The target is a BolA family transcriptional regulator.

Target sequence: MATTPELIHGYISAGLECTHLDVKGDGHHFEAVIVSPAFAGKRPIQRHQIVYAALGDRMREEIHALSMKTLTPEEFGG

Starting binder sequence: SNAVYAGLSPSFKRRLRRIIRRAIRARERGEDISDIVEEVRRILERYVRRVEEEGEDVVEAHAIVLLQLYHVLRFAARSRDVGFLRYVLRQLQ

A model of the two together, with the target as the first chain:
């Protein structure tokens, strides 16, 4: 079964509290906009690590190339 | 996504291209790439530590790309599919 934006959306939302989540992709590369209170006080690299940790083994098995924009609710909505 | 790669230094891109080509060749020969995965993990950890200590945005951009490459390599090590490695290689040109 091919990885889809809908599957990635489900994996992220199940593993991380998100106030907004948008996932796009063409089957080879995926882009996500991820808004979470868990990112508060974190630098961008730490936020990326939080997302990868939430996905766990799914990154090795199902999710290949993922680019992320990682925002707090305050950064997203103002 | 191209913006992330465009911010990398040329020497860093060359280093990553060499690593990626090595991984592709190894996988095409059916060889394990655990040593290459670990090599990238160690580079990534050094960059993450520099970000934590110095807080430089340029260093952080490099760390983010290293993190992405690390996960792409882990996928290539398990699936034997090198297509995503080729994708990243193209972005580093």
């Amino acid at each position: 079964m091919a990885t889809t934006p809908e599957l990635i959306h489900g994996y992220i939302s199940a593993g991380l509290e998100c106030t907004h989540l948008d996932v796009k992709g063409d089957g080879h590369h995926f882009e996500a906009v991820i808004v979470s209170p868990a990112f508060a006080g974190k630098r961008p690299i730490q936020r990326h690590q939080i997302v990868y940790a939430a996905l766990g083994d799914r990154m090795r098995e199902e999710i290949h190339a993922l680019s992320m924009k990682t925002l707090t609710p305050e950064e997203f909505g103002g | 996504s191209n913006a992330v790669y465009a911010g990398l230094s040329p020497s860093f891109k060359r280093r990553l291209r060499r690593i990626i080509r090595r991984a592709i060749r190894a996988r095409e020969r059916g060889e394990d790439i655990s040593d290459i995965v670990e090599e990238v993990r160690r580079i990534l950890e050094r960059y993450v530590r520099r970000v934590e200590e110095e807080g430089e945005d340029v260093v952080e951009a490099h760390a983010i790309v290293l993190l992405q490459l690390y996960h792409v390599l882990r996928f290539a090590a398990r699936s034997r599919d090198v297509g995503f490695l080729r994708y990243v290689l193209r972005q580093l040109q």

Every structure and every effect on binding described here is computed, not measured.

We begin with Glu60Asp, in the binder's fourth helix. Glu60 rests against the target's Arg43, Pro44 and Ile45, forming a salt bridge with Arg43 and a hydrogen bond to the Ile45 backbone. Carrying Glu60Asp, the binder forms a weaker predicted interaction than the parent sequence, our best design so far. Aspartate keeps both polar bonds but no longer packs against Ile45, and the binder's Arg78 loses a salt bridge to the target's Glu61. The charge fits, but the side chain is probably one carbon too short.

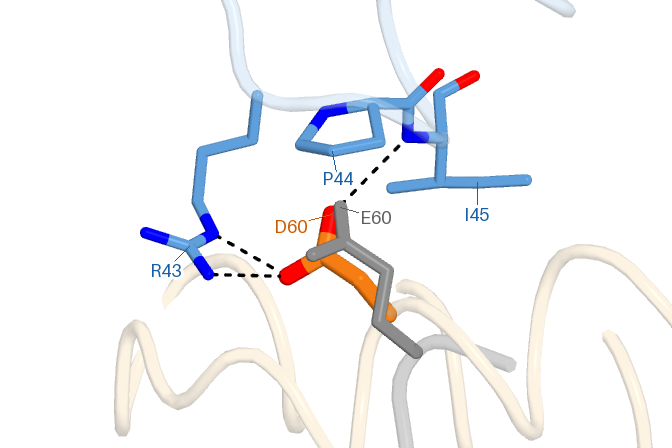
Glu60Asp beside the target's Arg43, Pro44 and Ile45, with the old side chain gray, the new one orange and target residues blue. In every panel, a dashed line is a polar contact in that particular model; the description keeps to bonds found in a majority of the models.

The next variant combines Leu67Ile and Phe75Lys on the same helix. Leu67 nestles among the target's Ile45, His48, Gln49 and Tyr52, while Phe75 lies against its Glu61 and His64. The predicted affinity comes out far behind the parent sequence. No reliable bound arrangement emerges. Isoleucine branches closer to the backbone and lysine replaces a ring with a charge, so either could spoil the fit.

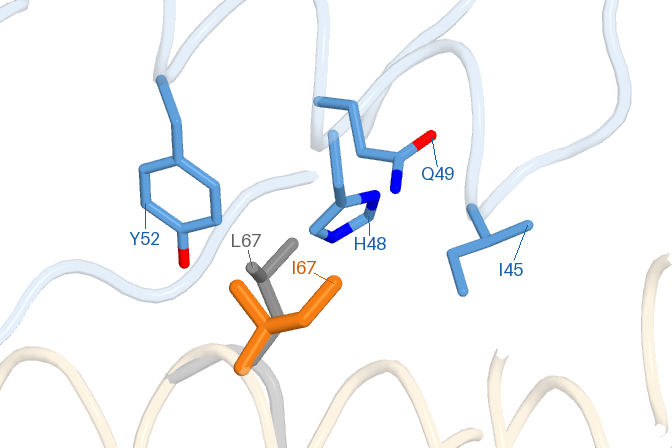
Leu67Ile with the target's Ile45, His48, Gln49 and Tyr52.

Now Glu60Arg replaces the glutamate that pairs with the target's Arg43. Bearing this substitution, the binder is predicted to bind far less strongly. The model cannot place it with confidence, plausibly because an attraction to Arg43 has become a repulsion.

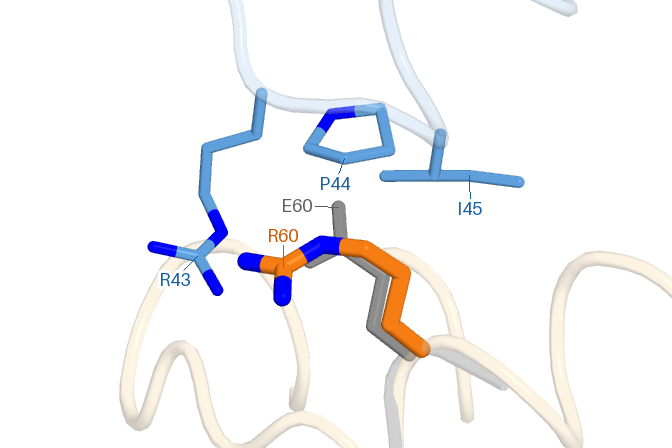
Glu60Arg laid onto the parent's pose, with the target's Arg43, Pro44 and Ile45.

In the binder's third helix, Val51Asn changes a residue that leans on the target's Arg43. The substitution is predicted to be detrimental to binding. Asparagine only grazes Arg43 and Ile45, and the binder's Asp57 loses its salt bridge to Arg43. A nonpolar valine may help hold that arginine where the binder's acids can reach it.

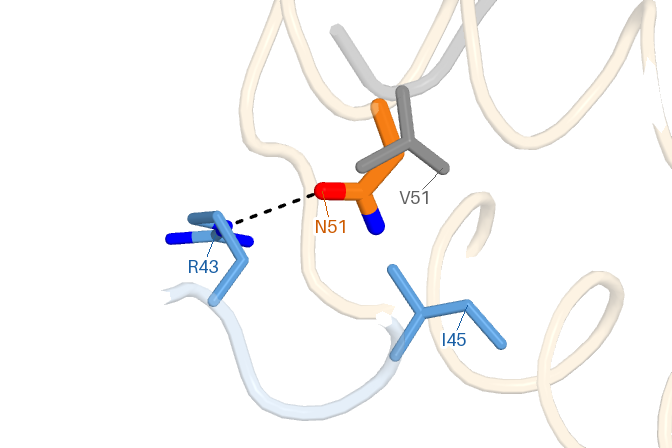
Val51Asn with the target's Arg43 and Ile45.

Over in the fifth helix, Tyr87Trp enlarges a ring that sits against His29, in a target loop. The binder bearing it is expected to engage the target about as tightly as the parent sequence does. Tryptophan makes the same contact, so either aromatic ring seems to serve. We keep tyrosine.

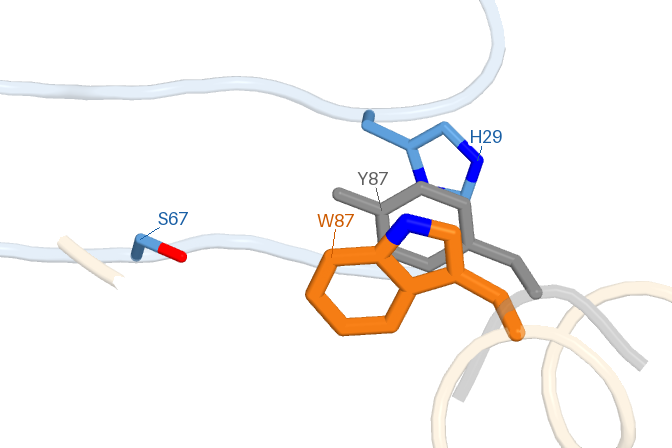
Tyr87Trp with the target's His29 and Ser67.

Next door, Val88Ile alters a binder residue with no lasting target contact. What this variant does to predicted binding is improve it, and it becomes the parent sequence. Isoleucine makes no steady contact either, but the binder's Phe75 gains the target's Ile63, and its Phe84 shifts from the target's His28 toward His29 and Ala65. The effect looks indirect, perhaps through altered packing within the binder.

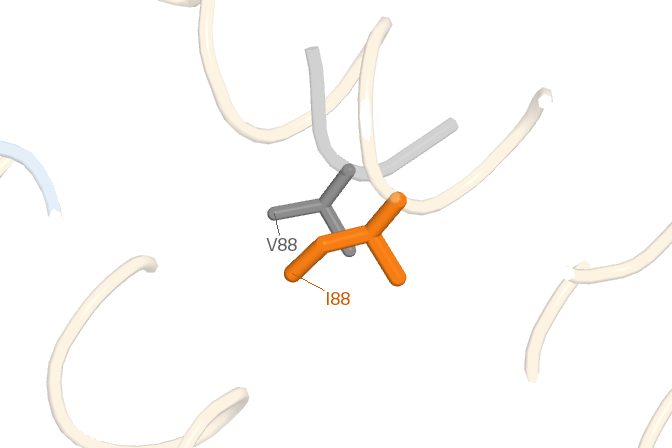
Val88Ile, with no target residue close enough to draw.

Glu60Lys and Phe84Leu come together, replacing the acid beside the target's Arg43 and the ring on its His29 and Ala65. Carrying both, the binder forms a far weaker predicted interaction, and no dependable pose is found. Lysine could repel Arg43, as arginine presumably does, but we cannot separate that from the leucine's effect.

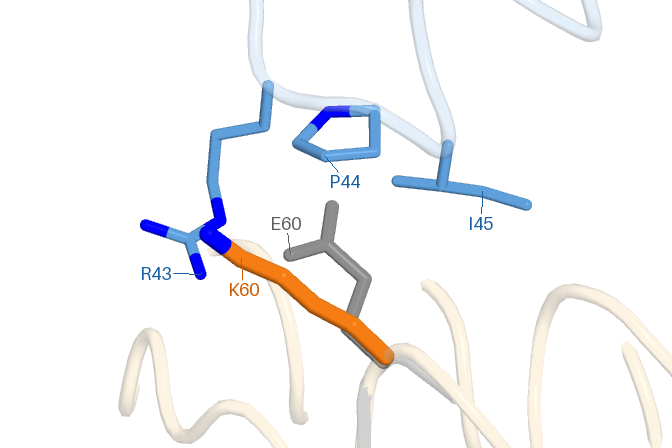
Glu60Lys laid onto the parent's pose, with the target's Arg43, Pro44 and Ile45.

Glu60Asp returns, now alongside Ile88, with the glutamate still touching the target's Arg43, Pro44 and Ile45. Set against the parent sequence, its computed affinity comes out behind. Once more the polar bonds survive and the packing on Ile45 goes, while the binder's Phe75 loses the target's Glu61 and Ile63. The repeat supports the idea that length matters here as well as charge.

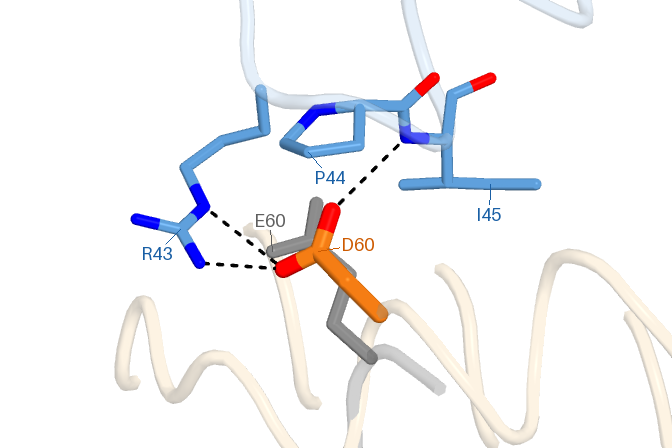
Glu60Asp in the Ile88 background, with the target's Arg43, Pro44 and Ile45.

Next come Glu56Trp and Phe75Ser. Glu56, in a binder loop, just brushes the target's Arg43, whereas Phe75 spans its Glu61, Glu62, Ile63 and His64. Bearing these substitutions, the binder is predicted to bind much less strongly. Tryptophan remains peripheral, and serine reaches only His64, to which it hydrogen bonds. Losing the ring's broad coverage is the likelier cause, though the pair leaves that unproven.

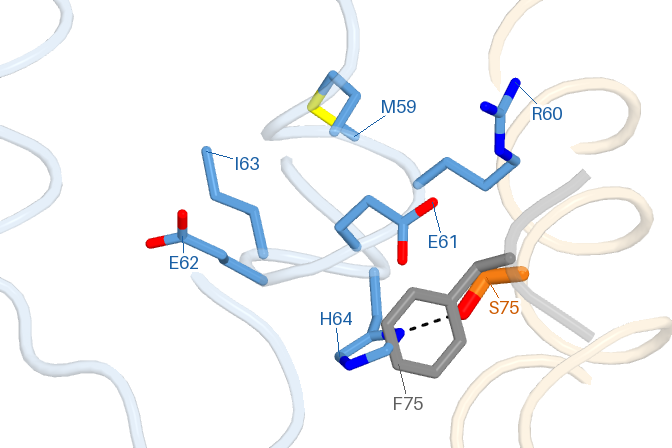
Phe75Ser with the target's stretch from Met59 to His64.

His71Tyr changes a fourth-helix ring that rests on the target's Tyr52. Relative to the parent sequence, it is likely detrimental to binding. Tyrosine still meets Tyr52, but the binder's Gln68 loses its hydrogen bond to the target's Ser67, and its Arg74 stops packing on the target's Arg60. In this background, the larger ring may nudge the helix out of position.

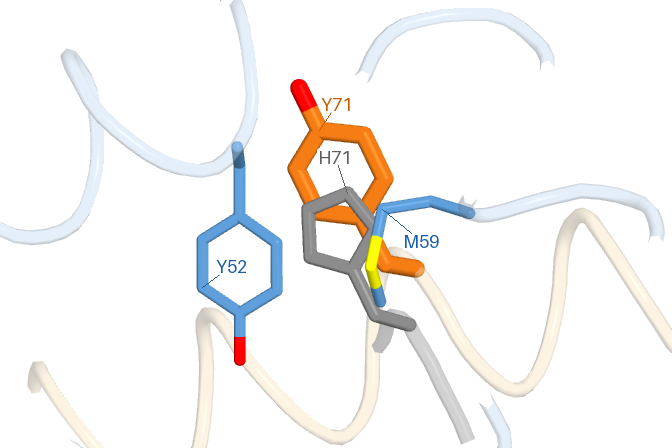
His71Tyr with the target's Tyr52 and Met59.

Glu56Asp shortens the binder's loop residue that skims the target's Arg43. In the model, this binder engages the target about as tightly as the parent sequence, which we retain. Aspartate keeps the charge and the marginal contact, so there is probably little to gain or lose.

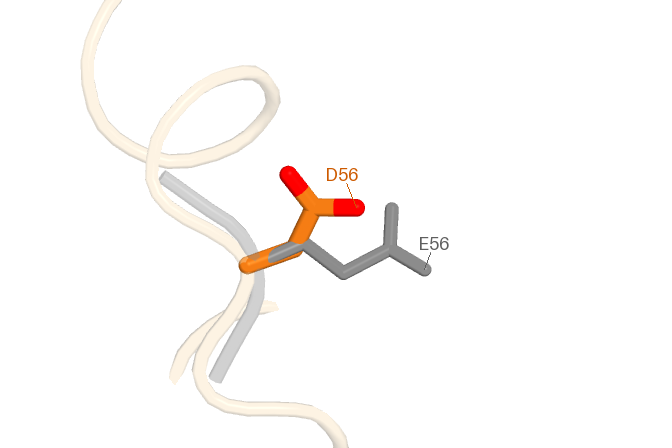
Glu56Asp, with no target residue drawn.

Asp57Gly and Ala63Gly both fall in the fourth helix, where Asp57 forms a salt bridge with the target's Arg43 and Ala63 touches its Ile45. What this variant does to predicted binding is reduce it. The bridge disappears, Gly63 hardly reaches Ile45, and the binder's Glu60 loses its packing on both target residues and its backbone hydrogen bond. Glycines can also loosen a helix, and either substitution could be responsible.

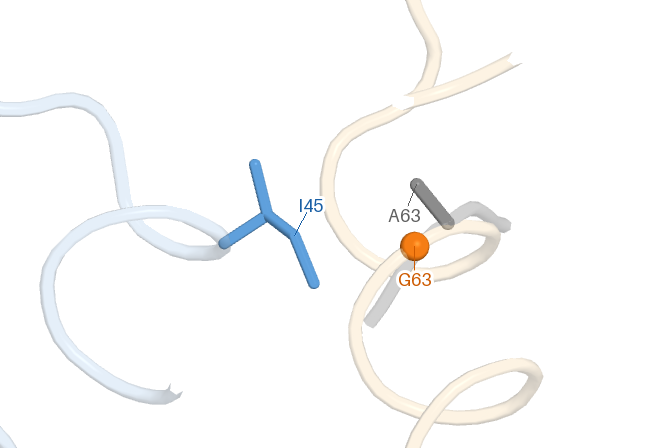
Ala63Gly with the target's Ile45.

Ser79Thr adds a methyl group to a fourth-helix residue that has no persistent target contact. Carrying it, the binder forms a weaker modelled interaction. Threonine also stays off the target. The binder's Arg78 gains a hydrogen bond to the target's Arg60 backbone, but Gln68 and Phe75 let go of the target's Ser67 and Ile63, respectively. The contacts do not reveal why a methyl group should do this.

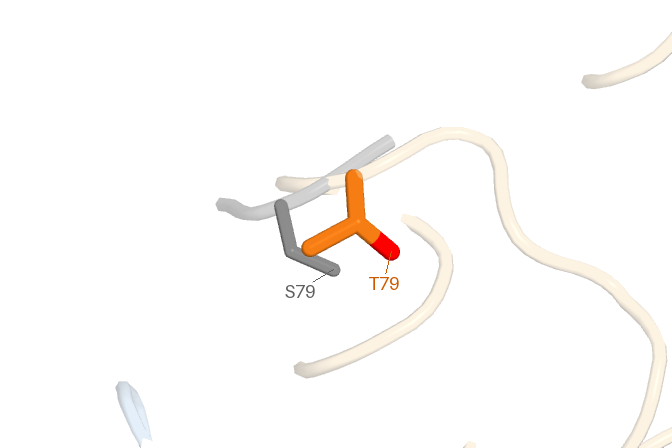
Ser79Thr, with no target residue near enough to show.

Phe75Gln replaces only the ring covering the target's Glu61 through His64. Its predicted affinity comes out behind the parent sequence. Glutamine merely brushes the target's Met59 and Arg60, and the binder's Gln68 again loses its bond to the target's Ser67. This isolates position 75, and suggests that a flexible polar chain cannot replace a broad, flat ring.

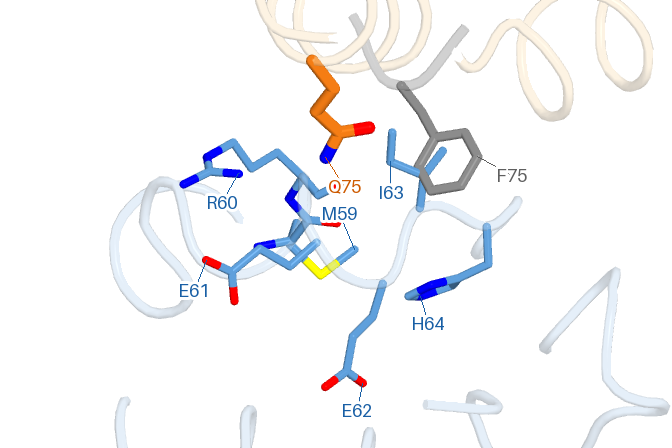
Phe75Gln with the target's residues Met59 through His64.

Phe84Gly removes the fifth-helix side chain lying against the target's His29 and Ala65. Bearing this substitution, the binder is predicted to bind far more strongly, and it becomes the parent sequence. Glycine itself scarcely touches the target, but three binder residues gain hydrogen bonds: Gln68 to the target's Leu66 backbone, Asp81 to its His28, and Tyr87 to its His29. The ring may have been a wedge that kept these polar partners from settling together.

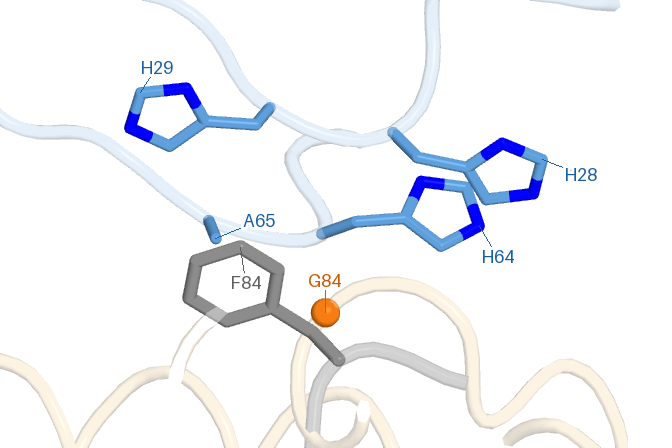
Phe84Gly with the target's His28, His29, His64 and Ala65.

We revisit His71Tyr with Gly84 in place, the histidine still resting on the target's Tyr52. This time it is predicted to be neutral for binding, and histidine stays. Tyrosine reaches the target's Met59 as well as Tyr52, and although the binder's Arg74 again loses its packing, Gln68 loses no bond. The cost of the larger ring seems to depend on its surroundings.

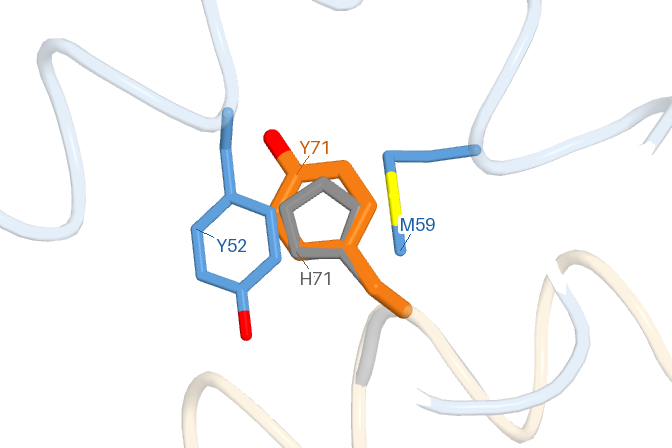
His71Tyr in the Gly84 background, with the target's Tyr52 and Met59.

Arg78Phe now joins Tyr87Trp. The binder's Arg78 lies against the target's Arg60, two positive charges side by side, while Tyr87 touches and hydrogen bonds to the target's His29. The binder bearing both is predicted to engage the target more tightly than the parent sequence, and both are kept. Phe78 lies across the target's Arg60 and Glu61, and the binder's His71 gains the target's Met59. Trp87 stays on His29 without the hydrogen bond, and the binder's Asp81 loses its bond to the target's His28. Relief of charge repulsion is an attractive explanation, but Tyr87Trp was neutral on its own only in an earlier background, so neither substitution can take sole credit.

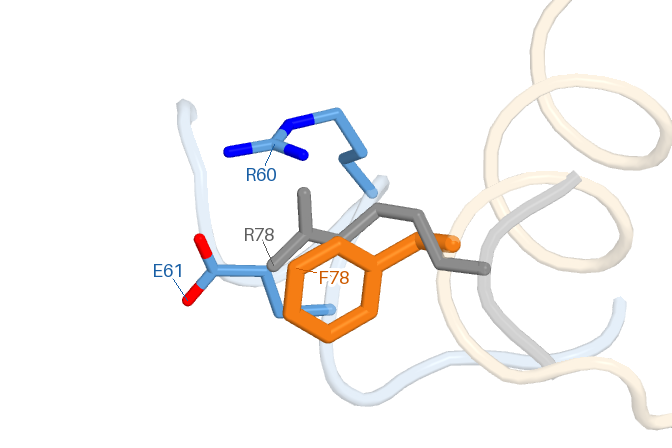
Arg78Phe with the target's Arg60 and Glu61.

That variant is the best design overall. It carries Arg78Phe, Phe84Gly, Tyr87Trp and Val88Ile, has a confidently modelled interface, and is predicted to bind far better than the starting binder.

Final binder sequence: SNAVYAGLSPSFKRRLRRIIRRAIRARERGEDISDIVEEVRRILERYVRRVEEEGEDVVEAHAIVLLQLYHVLRFAAFSRDVGGLRWILRQLQ

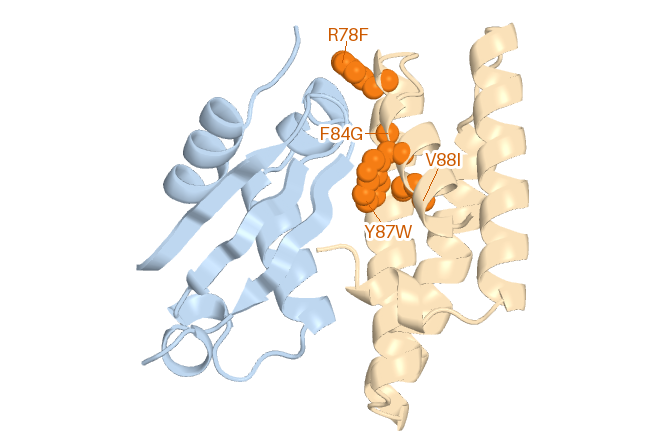
The whole final complex, with the target pale blue, the binder pale orange and the side chains that differ from the start as orange spheres.

So what does this target want? The predictions favor an interface carried mainly by the binder's fourth helix. Around the target's Arg43 and Ile45, they favor a full-length glutamate at binder position 60, supported by a nonpolar Val51 and probably by Asp57 and Ala63. In the middle, the binder's Leu67 and His71 rest against the target's Tyr52, and Gln68 hydrogen bonds to its Leu66 backbone and Ser67.

Further along, they favor phenylalanine at binder position 75 over the target's Arg60 to His64, and perhaps another at 78 in place of a positive charge. By the target's His28 and His29, they favor glycine at binder position 84 and accept either tyrosine or tryptophan at 87. Even off the interface, they prefer isoleucine at 88 and serine at 79. What they disfavor is a shorter or positive side chain at 60, polar replacements at 51 or 75, and phenylalanine's bulk at 84.